Substitutions in a minibinder against a Helicobacter DJ-1 family glyoxalase III

The target, a DJ-1 family glyoxalase III from Helicobacter, had this sequence: MKNVMVILANGFEEIECIAVVDVLRRAGSNVALVSISNSLEVTSQGNVKVVADKLLSNVSADSIDAVVLPGGYGGVMGMMESNELSSIVSNIHKKGKIISAICAAPLFLDKLDILGELQFTCYPSVKENIKAKNYTAIKPVIHDKNIITSQGPATALEFGLYLASILEGSDVSKSIREGMLHA

The starting design was a 69-residue minibinder: QYYPVKLPKPEYASEYSLNDLKFILAYLERQLKKMKEEGGVDEELVKEFEEAKKMVEEYIKEREELLAQ

Co-folded model of the target and the binder:
Amino acid sequence: MKNVMVILANGFEEIECIAVVDVLRRAGSNVALVSISNSLEVTSQGNVKVVADKLLSNVSADSIDAVVLPGGYGGVMGMMESNELSSIVSNIHKKGKIISAICAAPLFLDKLDILGELQFTCYPSVKENIKAKNYTAIKPVIHDKNIITSQGPATALEFGLYLASILEGSDVSKSIREGMLHA
Amino acid sequence: QYYPVKLPKPEYASEYSLNDLKFILAYLERQLKKMKEEGGVDEELVKEFEEAKKMVEEYIKEREELLAQ
């Protein structure tokens, strides 16, 4: 059973967050919704209120197998300003654990210099703000070393299913895909 | 560490929600305030943030005008 931290910040993209949480919990992962603010209550960019499982200040990076960074410009701007999140994600990355980001969230990875020469994807217009050069949109999910990236709300289920395959196994992910009626 | 975010001009309103634009504007404003308080920040970087802020303000104005039609 893998320990997964899904980051919540005000202005997060609700489809991207919830699709990944749903898929990974079906896969048997231990998924924690982690608020980066002082409140467990987090409001999406579409004004959907979600209650996180814990605050970032209560998370130990030593136990994390994967981080999931949902998009939504509001959420991502909050991540950009969190020194605590930057430190934890950099630490998890240094340990070779899975760092995953969707839509606008690869901006945060670029800020941390994590993308470097790796292949990645993001929401198409976001690439214009990213210093890293190896953008591709050939697949809905791009996996290079320990970095997994995806494009946006419409690729969120595929992103979650890919993460489930890496974390819990390809047979588990295939069963979930069929059960969720995803092609 | 100061990281500018410049949005390309959106072709469609659906590329950025009005809330997205407002979140980005607030981010840029907070970063500029910190730069002013800190002092000694590269003037070219400050100009990048001011330019980004101006673009986002224009996008908000255009979006609000479109929604008022």
């Amino acid at each position: 059973m893998k320990n997964v931290m899904v980051i919540l910040a005000n202005g997060f993209e609700e489809i991207e967050c919830i699709a990944v949480v749903d898929v990974l919990r079906r896969a048997g992962s231990n998924v924690a919704l982690v608020s980066i603010s002082n409140s467990l209550e987090v409001t999406s960019q579409g004004n959907v209120k979600v209650v996180a499982d814990k605050l970032l200040s209560n998370v130990s990076a030593d136990s994390i197998d994967a981080v999931v960074l949902p998009g939504g410009y509001g959420g991502v701007m909050g991540m950009m300003e969190s020194n605590e999140l930057s430190s934890i994600v950099s630490n998890i990355h240094k340990k070779g654990k899975i760092i995953s980001a969707i839509c606008a969230a690869p901006l945060f990875l670029d800020k941390l210099d994590i993308l470097g020469e790796l292949q990645f994807t993001c929401y198409p217009s976001v690439k214009e703000n990213i210093k890293a050069k190896n953008y591709t949109a050939i697949k809905p999910v791009i996996h290079d070393k320990n970095i997994i990236t995806s494009q946006g709300p419409a690729t969120a289920l595929e992103f979650g299913l890919y993460l489930a395959s890496i974390l819990e196994g390809s047979d588990v992910s295939k069963s979930i895909r069929e059960g969720m009626l995803h092609a | 560490q100061y990281y500018p975010v410049k949005l390309p001009k959106p072709e469609y309103a659906s590329e950025y929600s009005l809330n997205d634009l407002k979140f980005i504007l607030a981010y840029l404003e907070r970063q500029l305030k910190k730069m002013k308080e800190e002092g000694g920040v590269d003037e070219e970087l400050v100009k990048e943030f001011e330019e980004a802020k101006k673009m986002v303000e224009e996008y908000i104005k255009e979006r609000e005008e479109l929604l008022a039609q």

The site took in target residues Y73, G74, M77, M80, E81, L107, D110, K111, S125 and N129 in helices, and Q45, I130 and K131 in loops. The binder reached it with its N-terminal loop and first helix. In the loop, Y3 lay against target M80, D110 and K111 and hydrogen-bonded to D110 and the backbone of N129. In the helix, Y27 covered target M77, M80 and E81, while R30 formed a salt bridge with E81.

Every structure and outcome here was computed, and no binding was measured. Each candidate was compared with its parent, the best design up to that point.

1. V5F+P8L changed the binder's loop, where V5 rested on target M77 and P8 on target S125 and E128. The candidate scored below the parent, and the model could not place it with confidence. Both new side chains are bulkier, and leucine lacks proline's backbone restraint, so either could have disturbed the fit of the loop.

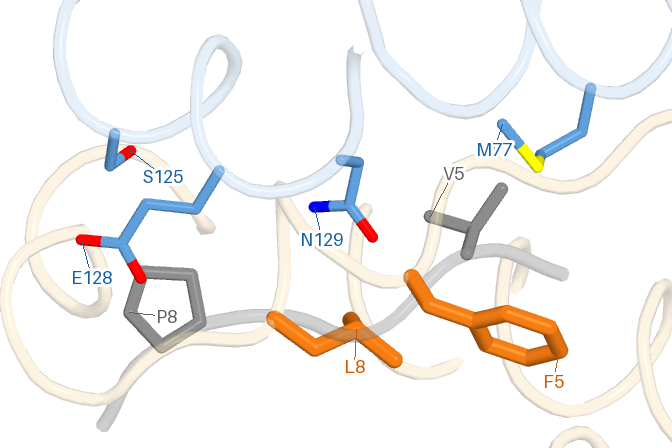
V5F+P8L is laid onto the parent's pose near target M77, S125, E128 and N129, with old side chains gray, new ones orange and target residues blue. Each close-up shows one of several predicted models, with close polar atoms joined by dashes; the text counts only contacts that most of the models share.

2. K6S replaced a loop lysine whose backbone hydrogen-bonded to target N129. It was predicted to bind far more weakly, with no reliable binding position. Serine has the same backbone groups, so the known contact did not explain the result.

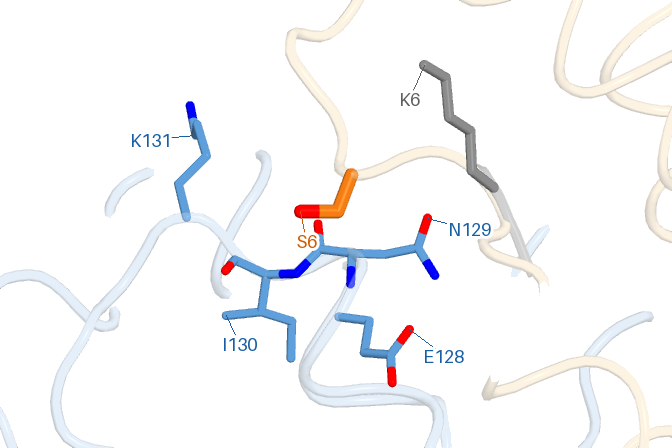
K6S is laid onto the parent's pose beside target E128, N129, I130 and K131.

3. P8L+N19E altered the proline lying on target S125 and E128, along with a helix asparagine that hydrogen-bonded to the backbone of target Q45. The pair ranked far worse, and its placement was uncertain. Glutamate cannot donate a hydrogen bond as asparagine can, which may have added to any cost of changing the proline.

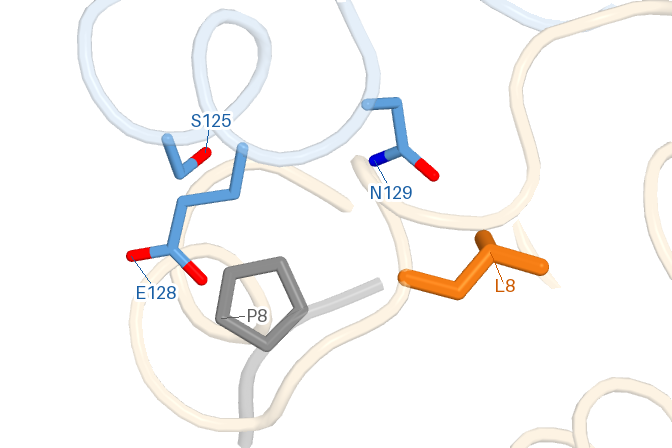
P8L is laid onto the parent's pose near target S125, E128 and N129.

4. L7A shortened a loop leucine that only grazed target N129. This candidate scored above the parent and took its place. A7 made no lasting contact with the target. Elsewhere, binder R30 gained packing against target E81, and binder P8 lost its contact with target E128. Removing a side chain that did little at the interface may have let the binder settle differently.

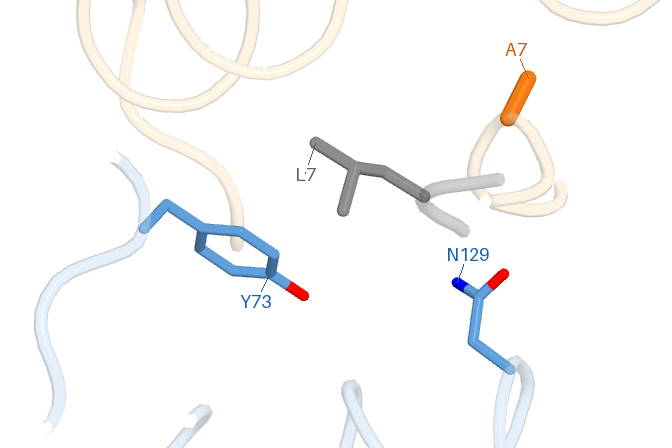
L7A is shown with target Y73 and N129.

5. Y12M+E15Q replaced a loop tyrosine that lay against target E128 and a helix glutamate that hydrogen-bonded to target S125. Together they were expected to hurt binding. M12 now leaned on target S125, and Q15 hydrogen-bonded to target Y123. The new partners were perhaps a poorer match than the old, but neither substitution could be singled out.

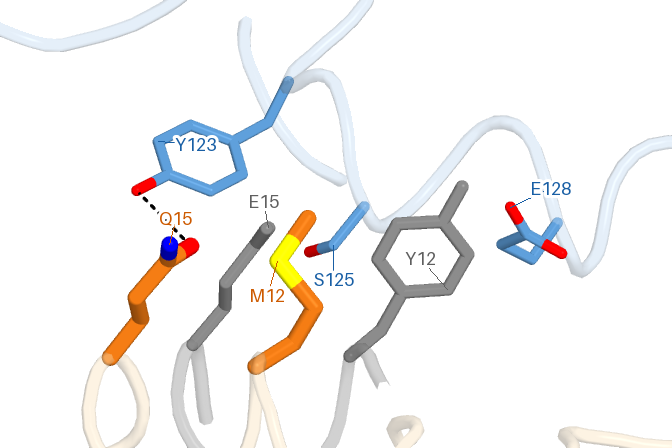
Y12M+E15Q is shown with target Y123, S125 and E128.

6. Y16R+F23V exchanged two aromatic residues of the helix. Y16 had hydrogen-bonded to target Y73 and touched both Y73 and S125, while F23 had covered target G11, Y73 and G74. The candidate scored far below the parent and yielded no trustworthy complex. Placing a long, positively charged side chain by target Y73 may have been costly, though this pair alone could not separate that from the change at position 23.

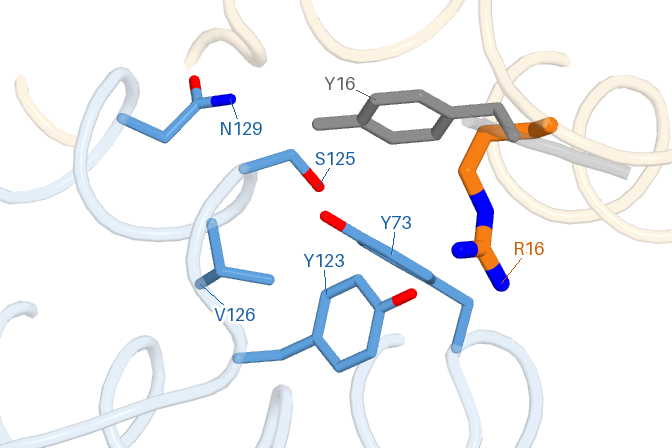
Y16R is laid onto the parent's pose among target Y73, Y123, S125, V126 and N129.

7. F23V+A26G again replaced the phenylalanine over target G11, Y73 and G74, this time with a change to a helix alanine that had no stable target contact. The candidate was predicted to bind more tightly and became the parent, carrying L7A+F23V+A26G. V23 kept Y73 and G74 and traded G11 for M77. G26 made no regular contact, and binder Q31 lost its hydrogen bond to target E81. A compact hydrophobic side chain plausibly suited the surface around target G74, although A26G may have shared the credit. The result also cast suspicion on Y16R in the previous candidate.

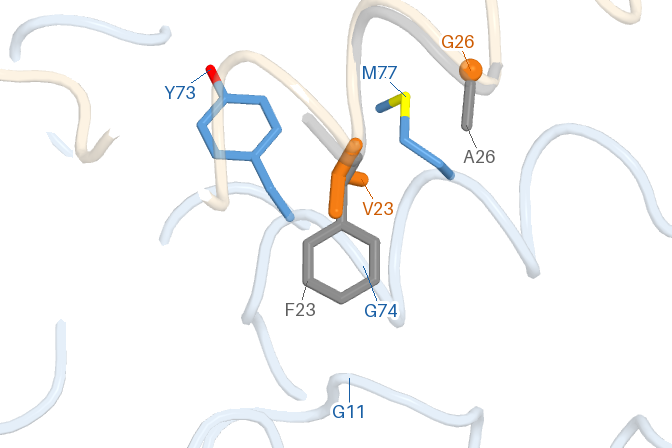
F23V+A26G is shown with target G11, Y73, G74 and M77.

8. E15Y+Y16M changed neighbors in the helix. E15 by now only brushed target S125, while Y16 still hydrogen-bonded to target Y73 and lay against Y73 and S125. The result ranked far worse, and the binder shifted on the target. Y15 skimmed target E13, Y123 and P153, and M16 kept only the packing on Y73. Binder Y12 and the K6 backbone also reached Y73, and the P4 backbone bonded to target N129. However, binder D20 left Y73, and V23 left both Y73 and M77. The shift seemingly gave up helix packing that the new loop contacts could not replace.

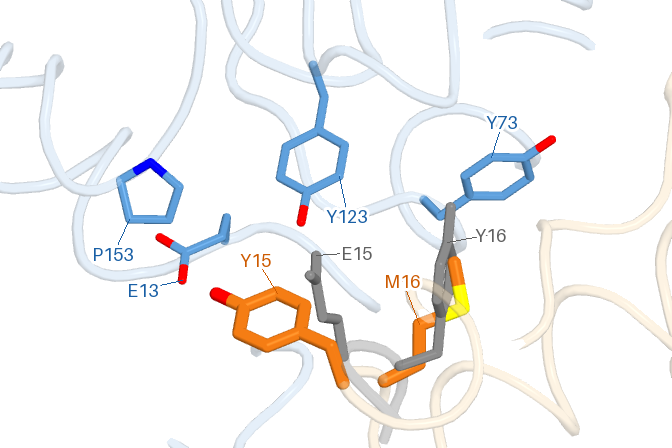
E15Y+Y16M is shown near target E13, Y73, Y123 and P153, with the parent laid onto the new pose.

9. L28Y put an aromatic ring in place of a helix leucine with no persistent target contact. Predicted binding was far weaker. Y28 did not engage the target either, yet binder D20 and V23 both came off target Y73, and binder Y27 came off target M80. The effect was probably indirect, with the larger residue altering the binder's own packing and thus how its helix met the target.

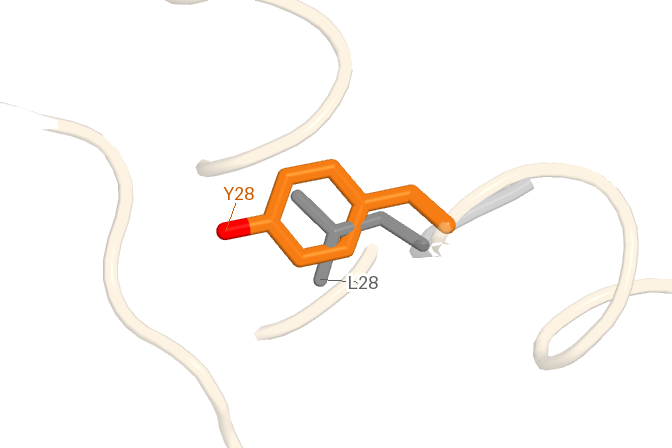
L28Y is shown with no target residue close enough to be drawn.

10. V5G removed the loop side chain that rested on target M77. This was expected to hurt greatly, and the model found no convincing way to seat the binder. Glycine offers no side chain for hydrophobic packing and makes a loop more flexible, and both effects could have mattered.

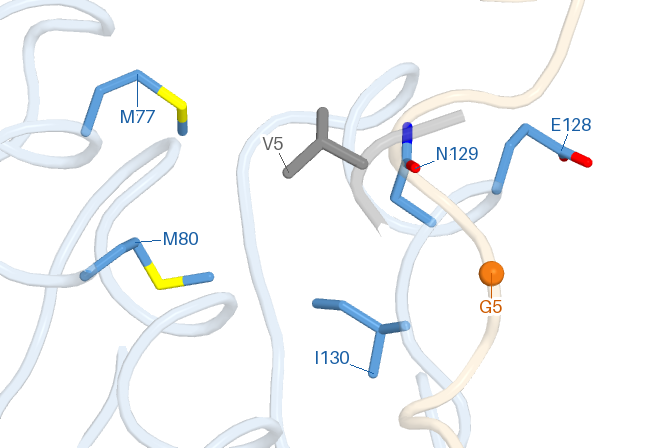
V5G is laid onto the parent's pose near target M77, M80, E128, N129 and I130.

11. V5H+I24E replaced the valine on target M77 and a helix isoleucine on target Y73. The candidate fell far below the parent, with its position on the target unresolved. Both substitutions brought polar groups to hydrophobic contacts, where shedding water would likely be costly. Their separate effects remained unknown.

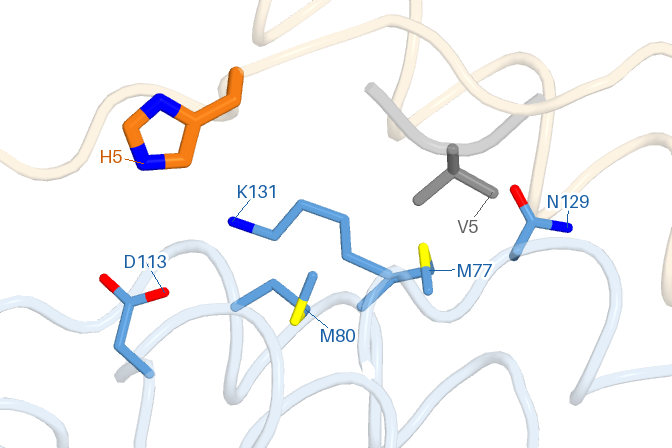
V5H is laid onto the parent's pose near target M77, M80, D113, N129 and K131.

12. Y12E+Y16Q replaced two tyrosines, Y12 against target E128 and Y16 against target Y73 and S125, the latter also hydrogen-bonded to Y73. The pair ranked better, and both substitutions were carried into the new parent. E12 had no consistent target contact and Q16 only grazed target Q45, but the backbone of binder P4 gained a hydrogen bond to target N129. Removing the rings may have let the loop sit more favorably, though that bond had also appeared in candidate 8 and could not be the whole explanation. Y16 was evidently dispensable here, so the earlier setbacks at this position probably reflected the particular replacements or their companion substitutions.

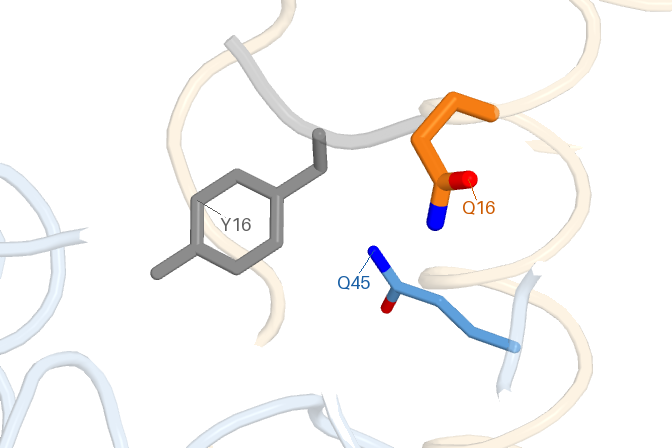
Y16Q is shown near target Q45, with the parent laid onto the new pose.

13. V5F+K6R enlarged the valine on target M77 and swapped the lysine whose backbone bonded to target N129. The candidate was predicted to bind much more weakly. F5 touched M77 and N129. R6 kept the backbone bond and engaged target E128 through packing, a salt bridge and a hydrogen bond to its backbone. Meanwhile, binder E12 came up against E128, bringing two negative charges together, and binder P4 lost its bond to N129. That repulsion and the altered loop may have outweighed the new salt bridge.

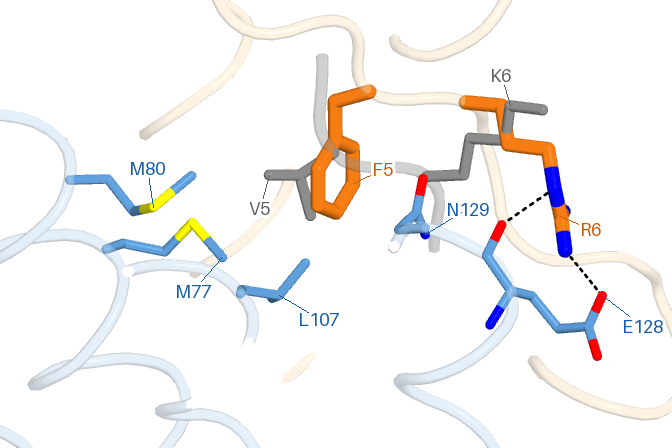
V5F+K6R is shown with target M77, M80, L107, E128 and N129.

14. V5F+P8L was tried again on the current parent, in which V5 lay on target M77 and P8 on target S125. It scored far below that parent. F5 spread across target M77, M80, L107 and N129, while L8 moved to target Y73 and V126. The contacts alone did not explain the drop, but the bulkier residues may have made them at the expense of the loop's preferred shape.

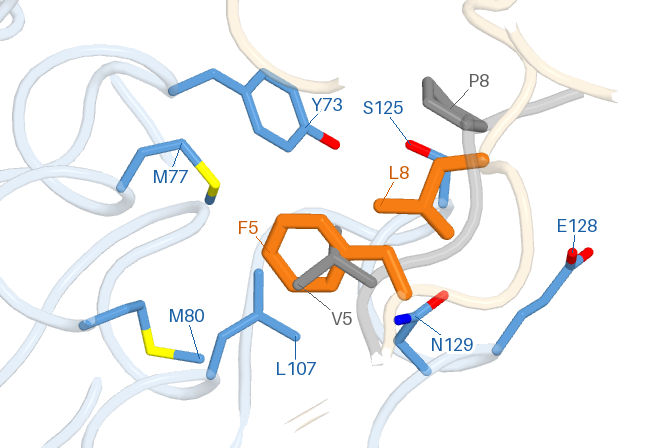
V5F+P8L is shown with target Y73, M77, M80, L107, S125, E128 and N129.

15. P8L by itself replaced the proline on target S125. It ranked worse than the parent. L8 turned to target Y73, binder Y3 lost its packing on target L107, and binder P4 lost its backbone bond to target N129. These losses further along the loop suggested that proline helped hold it in register. The larger drop in candidate 14, made from the same parent, implied that V5F added a cost of its own.

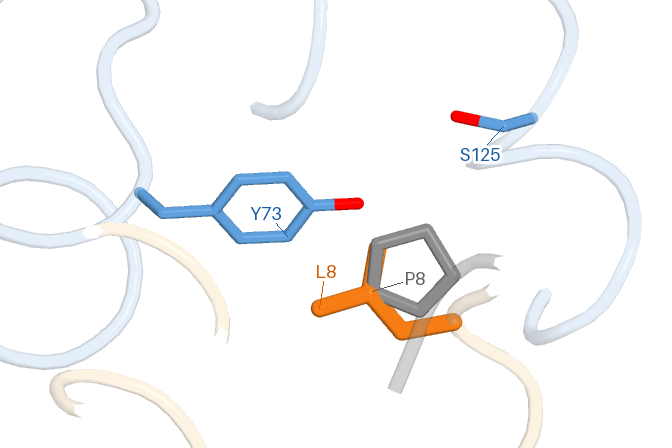
P8L is shown with target Y73 and S125.

The best design overall was candidate 12, which carried L7A+Y12E+Y16Q+F23V+A26G. It ranked far better than the starting design, and its interface was predicted with confidence.

Its sequence was: QYYPVKAPKPEEASEQSLNDLKVILGYLERQLKKMKEEGGVDEELVKEFEEAKKMVEEYIKEREELLAQ

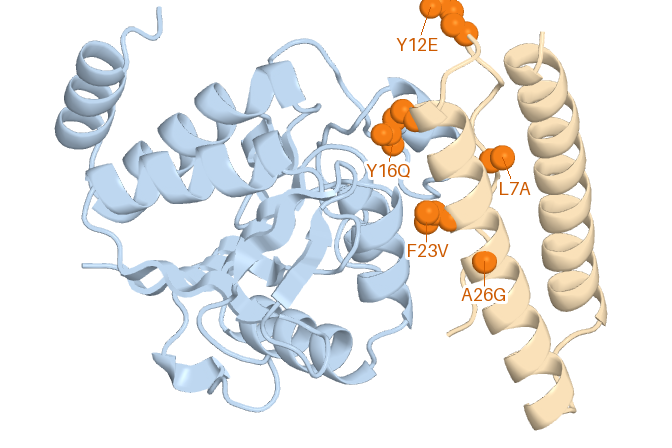
The whole final complex is shown with the target pale blue, the binder pale orange and the side chains that differ from the start as orange spheres.

Against this target, the predictions favored a binder loop held closely along N129. Binder Y3, which was never varied, laid its ring against target M80, L107, D110 and K111 and hydrogen-bonded to D110 and the N129 backbone. The backbones of binder P4 and K6 also bonded to N129. The preferred side chains were a compact hydrophobic valine at position 5 on target M77, lysine at 6, a small alanine at 7 and a rigid proline at 8 on target S125.

In the helix, the predictions favored compact hydrophobic packing, with binder V23 on target Y73, G74 and M77, and I24 on Y73. Binder D20 also lay on Y73, the aromatic Y27 covered target M77, M80 and E81, and the positive R30 paired with E81, although these three were never substituted. Positions 12 and 16 did not need their rings and accepted glutamate and glutamine as a pair.

The predictions argued against glycine or phenylalanine at binder position 5, serine at 6, leucine at 8 and tyrosine at 28. Less certainly, because they came only in pairs, they also disfavored histidine at 5, arginine at 6 or 16, changes at 15, and glutamate at 19 or 24. Above all, they favored keeping the loop on target N129 and the helix on target Y73 and M77 over adding contacts that disturbed either.